The binder covers a mostly helical surface of its target, a HigA family addiction module antidote protein from Leptolyngbyaceae. Nonpolar side chains from neighboring helices fill the middle of this patch, with charged residues and loops around the edge.

Target sequence: MTETRFNHLPLCDRPMPAAEVIKDMYMEDMSGAQLATAIDVSASTVSRMLNGKSALTPELAIKICAHIGGSPAVLMRIETEYRLAIAQLETDTSKIKPRELVTA

The starting design is a 75-residue minibinder: MRASAEVLEEAMVRVLMLLAPFPELPSLQEIKYYLELYFQGGFAPPGERPTEEDIEAMAEKILRILERRRARRAA

Here is the predicted structure of the unmutated complex.
Amino acid sequence: MTETRFNHLPLCDRPMPAAEVIKDMYMEDMSGAQLATAIDVSASTVSRMLNGKSALTPELAIKICAHIGGSPAVLMRIETEYRLAIAQLETDTSKIKPRELVTA
Amino acid sequence: MRASAEVLEEAMVRVLMLLAPFPELPSLQEIKYYLELYFQGGFAPPGERPTEEDIEAMAEKILRILERRRARRAA
Repeated sequence: MTETRFNHLPLCDRPMPAAEVIKDMYMEDMSGAQLATAIDVSASTVSRMLNGKSALTPELAIKICAHIGGSPAVLMRIETEYRLAIAQLETDTSKIKPRELVTA
Repeated sequence: MRASAEVLEEAMVRVLMLLAPFPELPSLQEIKYYLELYFQGGFAPPGERPTEEDIEAMAEKILRILERRRARRAA
């Protein structure tokens, strides 16, 4: 069993999308419509991301952080983890055989 | 060396994510404890250390966020 650098601190066992982090950390007194106007992005694009209907993209993360602060890199790591966790629940790998190690 | 703003932000987010599912609000001291474990546990780049003032500020922000989350769910 492969250990990671995080094996001694409990990790969140329920993944959280970056949209929840954005709302919690940065949108205390702001609506999605206000955010969309501020970053010159359509209200539907921001709404879909904040409501979980679409993934946070790098371009959107950069625009959001330019307005409200924070790090696009942090948000993208969180979003990637969330998307991978969801994909793992939905992707059947039972018929995929691991590659055998080839020695010289 | 003192932890960068990005490292402090990620620590806050990770500890928030850990604590947000719990039904009871943690105390400020409990939040500070989890932040200290984050840095002592190697989840941050080696050699980047928060000051005590950094820990206090992060914990206070996490507590405010958790309080707001409870208020949103109650409304």

The binder's first helix lies across the target's V21, M25, V74 and I78, while its third helix runs past the target's acidic D24 and E28. Each variant is made from the working design, the best one so far, and compared with it. All structures and binding effects here are model predictions, and experiments might show something different.

What happens with E10D in the binder's first helix and K61L in its third?

The variant is expected to be a weaker binder, and neither mutation is kept. Aspartate at position 10 still forms a salt bridge with the target's R77, but the shorter side chain no longer rests against the target's V74. Leucine at 61 loses the contact that lysine made with the target's M25. Either loss could matter, and their effects cannot be separated here.

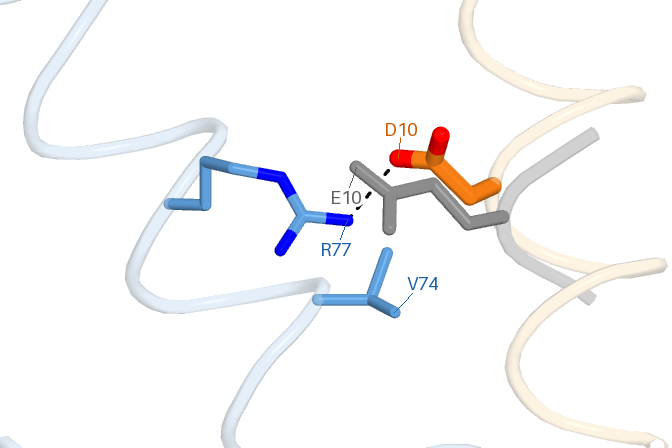
E10D beside the target's V74 and R77, with the old side chain in gray, the new one in orange and target residues in blue. Each close-up shows one of several predicted models, with close polar atoms joined by dashes; a bond that most other predictions lack is treated as absent in the text.

How does V13I, in the middle of the first helix, affect binding?

The modelled interaction gets stronger, and V13I enters the working design. Valine touched the target's V21, M25 and I78. Isoleucine keeps V21 and M25 but leaves I78, while the binder's M17 gains contact with V21 and its E9 loses a hydrogen bond to the backbone of the target's S71. The extra carbon may fill this nonpolar patch more snugly, though the contacts alone show no obvious net gain.

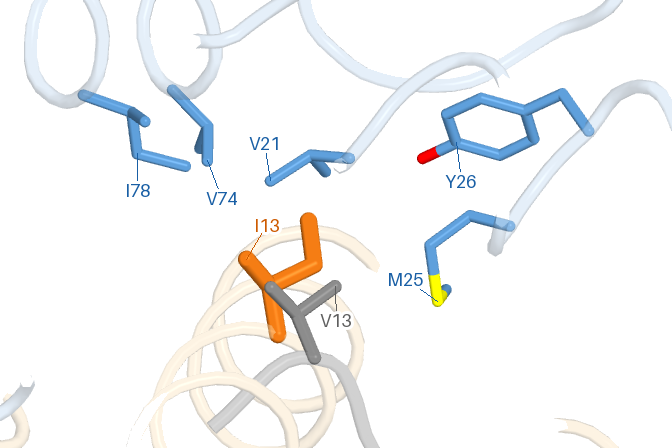
V13I with the target's V21, M25, Y26, V74 and I78.

What comes of pairing M17F in the first helix with Y38V in the second?

The pair is expected to hurt binding and is dropped. The binder's methionine reached the target's M16, V21 and I78, whereas phenylalanine misses V21. A rigid ring may follow this surface less well than a flexible chain. Position 38 has no lasting target contact with either side chain, but shrinking it could affect the binder's own packing, so M17F cannot take the blame alone.

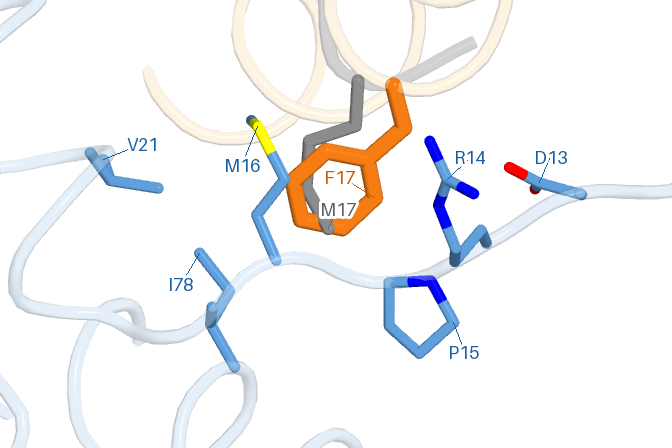
M17F with the target's D13, R14, P15, M16, V21 and I78.

What does E10F do to the interface?

This variant is less likely to bind, by the model, so glutamate stays. The phenylalanine lies against the target's R77 and I78, giving up both the salt bridge to R77 and the contact with V74. The new nonpolar contact apparently does not make up for what glutamate supplied.

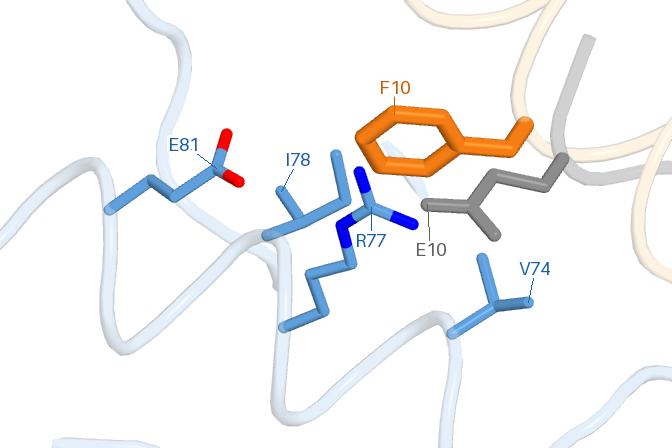
E10F with the target's V74, R77, I78 and E81.

Does R69K, in the third helix, make a difference?

Predicted binding is about the same, and the working design keeps arginine. Lysine sits against the target's D24 and forms a salt bridge with it, just as arginine did. Either long, positive side chain seems to suit this acidic edge.

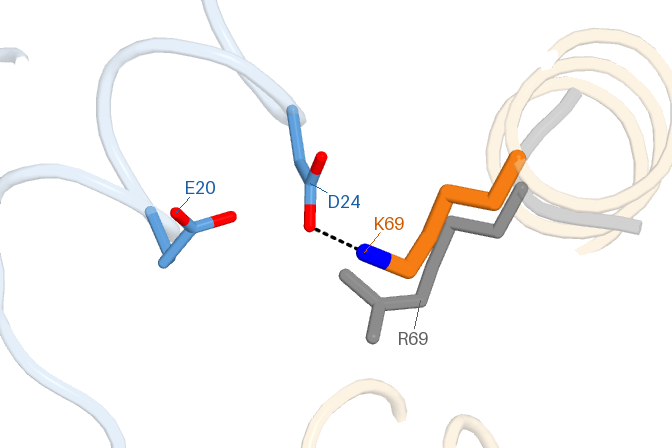
R69K with the target's E20 and D24.

How does the binder fare with L18F in the first helix and R72E in the third?

The modelled interaction hardly changes, and the pair is not adopted. Leucine only grazed the target's loop at P10, L11 and C12, while phenylalanine settles against L11. Glutamate at 72 loses arginine's salt bridge to the target's D24, and the binder's R64 gains one to the target's E28. The bridge from position 72 may be dispensable, or the gains may offset its loss.

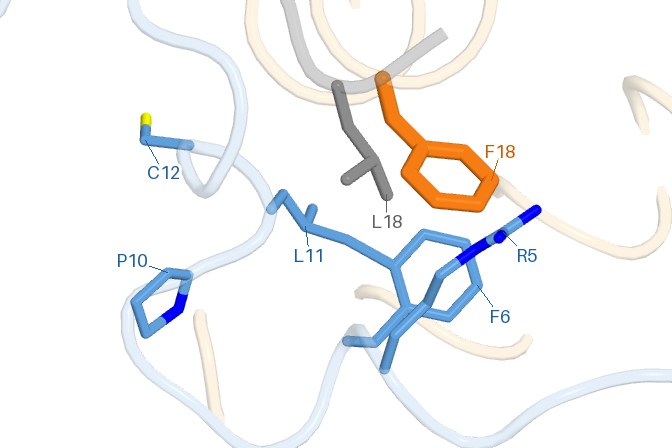
L18F with the target's R5, F6, P10, L11 and C12.

What is the effect of E30P in the second helix?

It is computed to be strongly unfavorable and is discarded. Glutamate formed a salt bridge with the target's R5. With proline, the binder takes a different pose, in which position 30 touches the target's M16. Proline lacks a backbone amide hydrogen and restricts backbone angles, so it may disturb the helix and change how the binder sits.

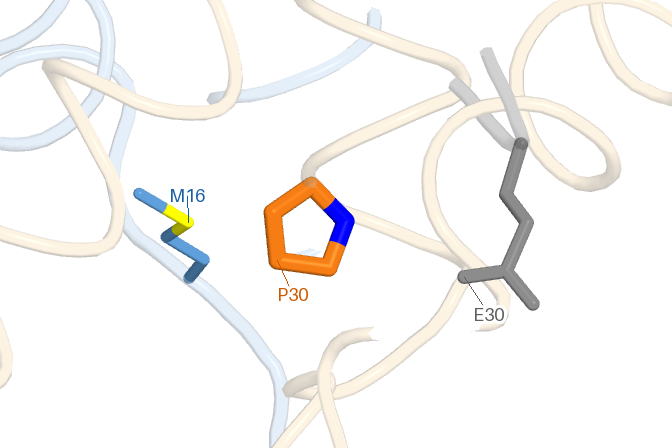
E30P and the target's M16, with the old binder laid onto the new pose.

What about A5E, near the start of the first helix?

It is expected neither to help nor to hurt, and alanine stays. Neither side chain makes a steady contact with the target, so the added charge has no evident partner there.

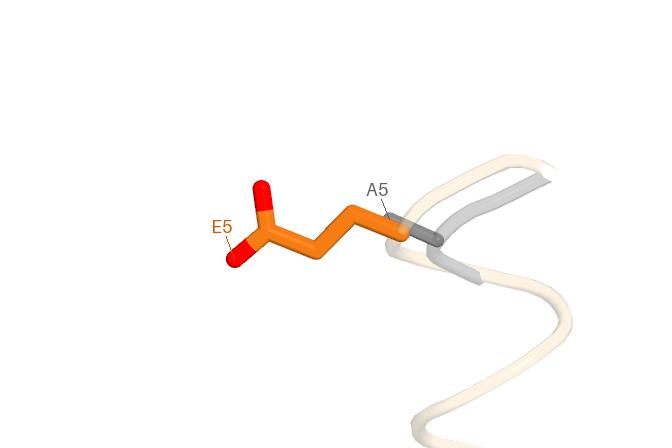
A5E, with no target residue close enough to be drawn.

How does E6L, one position along, compare with the working design?

The two are about equally likely to bind, by the model, and glutamate is retained. It lay against the target's S71 and V74, whereas leucine just brushes S71. Elsewhere, the binder's L16 picks up contact with the target's D24. A more hydrophobic side chain at position 6 seems to offer no advantage.

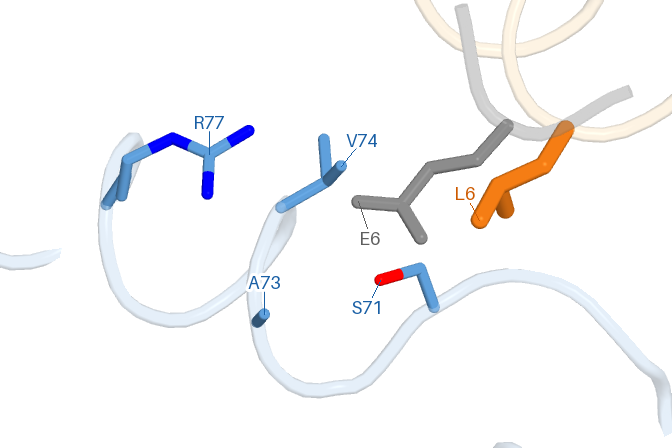
E6L with the target's S71, A73, V74 and R77.

What follows from combining L16Y in the first helix with E30D in the second?

The variant is expected to be a stronger binder and becomes the working design, carrying both mutations. Leucine touched only the target's M25. Tyrosine also reaches the target's M16 and D24 and hydrogen bonds to D24, so its ring and hydroxyl suit this border between nonpolar and acidic surface. The binder's R69 also gains a salt bridge to the target's E20, and its E6 a hydrogen bond to the target's S71.

Aspartate at 30 loses the salt bridge to the target's R5. Tyrosine is therefore the more plausible source of the gain, although it is never tried alone. The result also suggests that losing this bridge is not enough to explain the large setback with E30P.

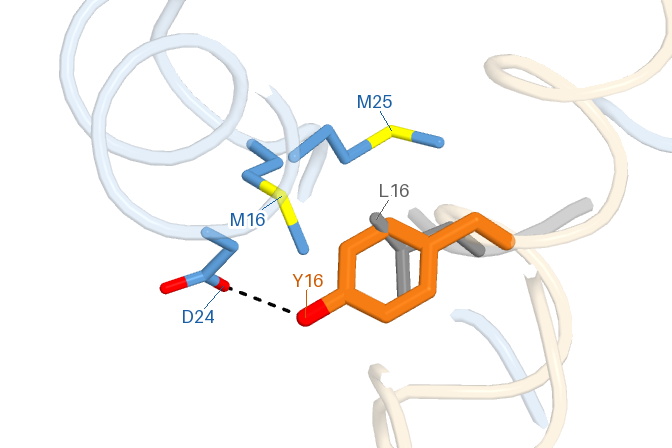
L16Y with the target's M16, D24 and M25.

Does Y33D, in the second helix, alter the prediction?

Computed binding stays roughly level, and the mutation is left out. Position 33 has no consistent target contact as tyrosine or aspartate. The binder's E9 stops lying against the target's Y26, with no apparent overall cost.

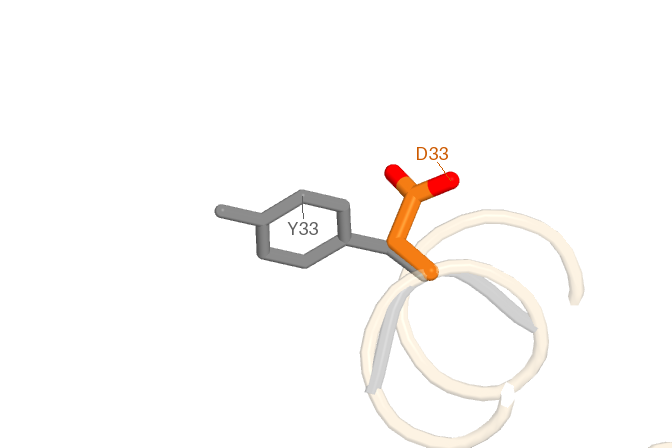
Y33D, with the old binder laid onto the new pose and no target residue close enough to be drawn.

What does F43Y do in the loop after the second helix?

The modelled interaction is essentially unchanged, so phenylalanine remains. Neither ring holds a contact with the target, and the added hydroxyl finds no steady partner on it.

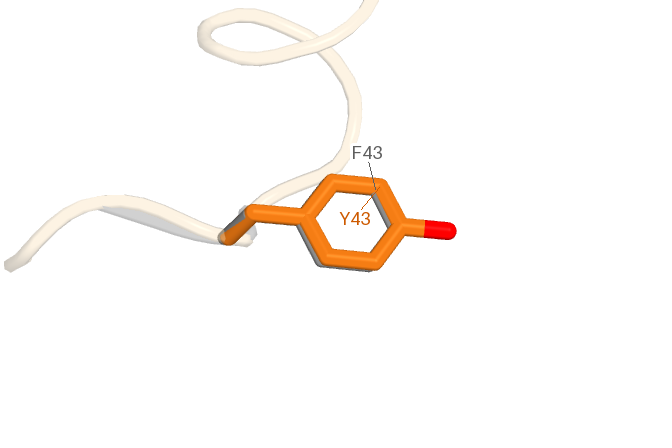
F43Y, with the old binder laid onto the new pose and no target residue close enough to be drawn.

And F43Q, at the same position?

This too is computed to be about neutral and is not kept. Glutamine makes no lasting target contact either. In this design, the loop position appears to accept aromatic and polar side chains alike.

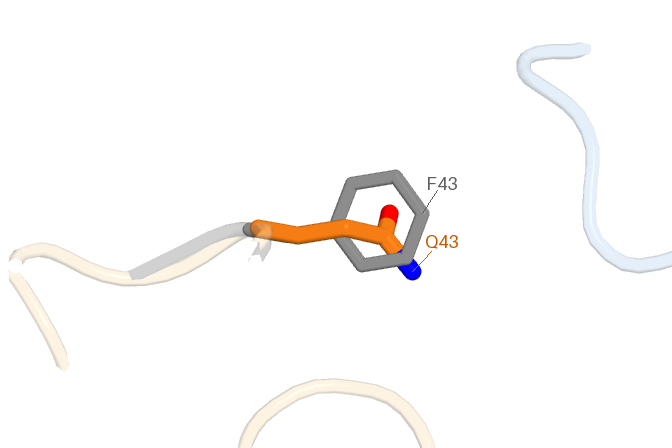
F43Q, with the old binder laid onto the new pose and no target residue close enough to be drawn.

How do E10R and R14H, a turn apart on the first helix, work together?

The modelled interaction gets much weaker, and both are rejected. Arginine at 10 still touches the target's V74, but it places a positive charge near the target's R77, where there was a salt bridge. Histidine at 14 loses the bridge to the target's E81, although it also removes a like charge from beside R77. Losing both ion pairs plausibly explains the drop, but each mutation's share is unknown.

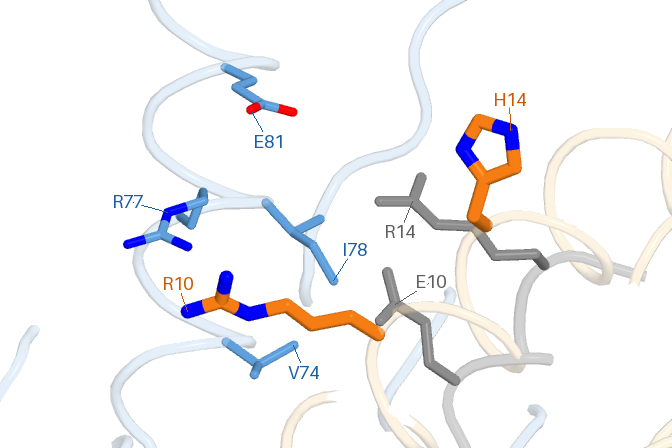
E10R and R14H with the target's V74, R77, I78 and E81.

What happens when L18F is combined with F43L?

The variant is expected to bind about as well as the working design, which stays as it is. Leucine at 18 skimmed the target's L9 and C12, and phenylalanine only skims the target's L11. Position 43 remains without a steady contact. As in the earlier pairing, a larger side chain at 18 brings no evident benefit.

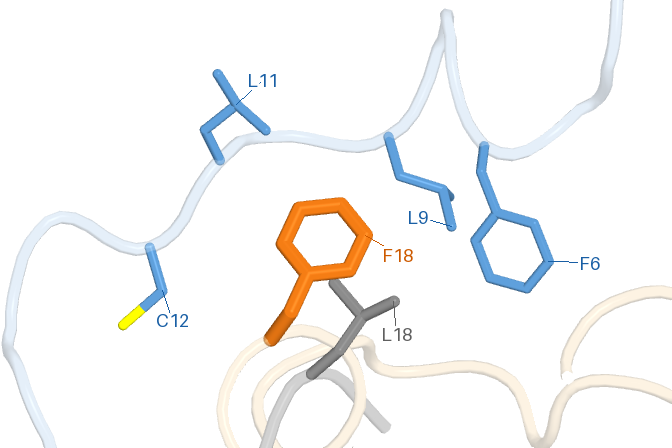
L18F with the target's F6, L9, L11 and C12.

What results from E9F in the first helix together with I65T in the third?

The pair is expected to help, and both mutations join the working design. Glutamate at 9 touched the target's Y26 and G70 and hydrogen bonded to Y26. Phenylalanine gives up that bond but nestles among the target's Y26, G70, S71, V74 and L75, a largely nonpolar site well suited to a ring.

Threonine at 65 keeps isoleucine's contacts with the target's D24 and M25. The binder's I13 shifts from the target's M25 and Y26 to I78, and its K61 gains a hydrogen bond to the backbone of M25. The broader packing at 9 is a likely reason for the gain, but neither mutation is tested separately.

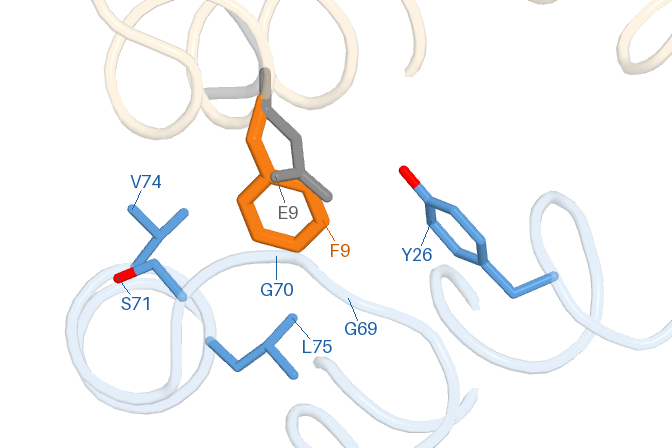
E9F with the target's Y26, G69, G70, S71, V74 and L75.

The best design overall carries E9F, V13I, L16Y, E30D and I65T. It is expected to be a much stronger binder than the starting design, and its interface is predicted with confidence.

Final sequence: MRASAEVLFEAMIRVYMLLAPFPELPSLQDIKYYLELYFQGGFAPPGERPTEEDIEAMAEKILRTLERRRARRAA

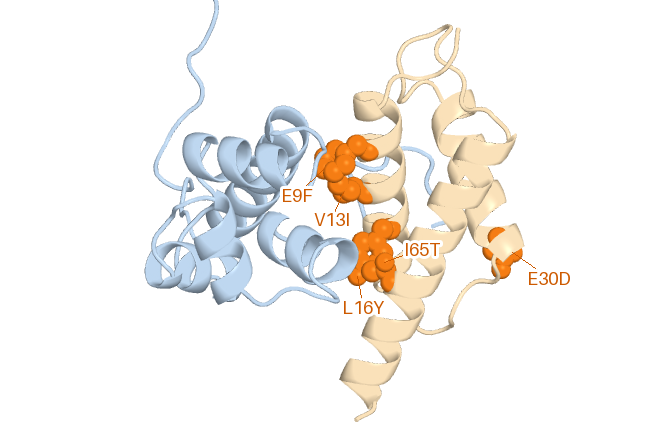
The whole final complex, with the target in pale blue, the binder in pale orange and side chains that differ from the start as orange spheres.

What, then, does this target want from a binder?

The predictions favor a first helix that covers the nonpolar center. In the best design, the binder's F9 sits by the target's Y26, V74 and L75, and its M12, I13 and M17 spread over the target's M16, V21, M25 and I78. The binder's Y16 joins nonpolar contact to a hydrogen bond with the target's D24. Of these mutations, only V13I shows its predicted benefit in isolation.

Around that center, the predictions favor matching charges. Glutamate at binder position 10 reaches both the target's V74 and R77, which none of its replacements manages, and arginine at 14 pairs with the target's E81. On the third helix, the binder's R68 and R69 meet the target's E28, D24 and E20, and lysine does about as well at 69.

The changes tried at binder positions 5, 6, 18, 33, 43 and 72 make little predicted difference, though 18 and 43 do touch the target in the final model. The predictions argue against proline at 30 and against replacing glutamate at 10, especially with a positive charge while R14 is also lost. More tentatively, they favor keeping methionine at 17 and lysine at 61.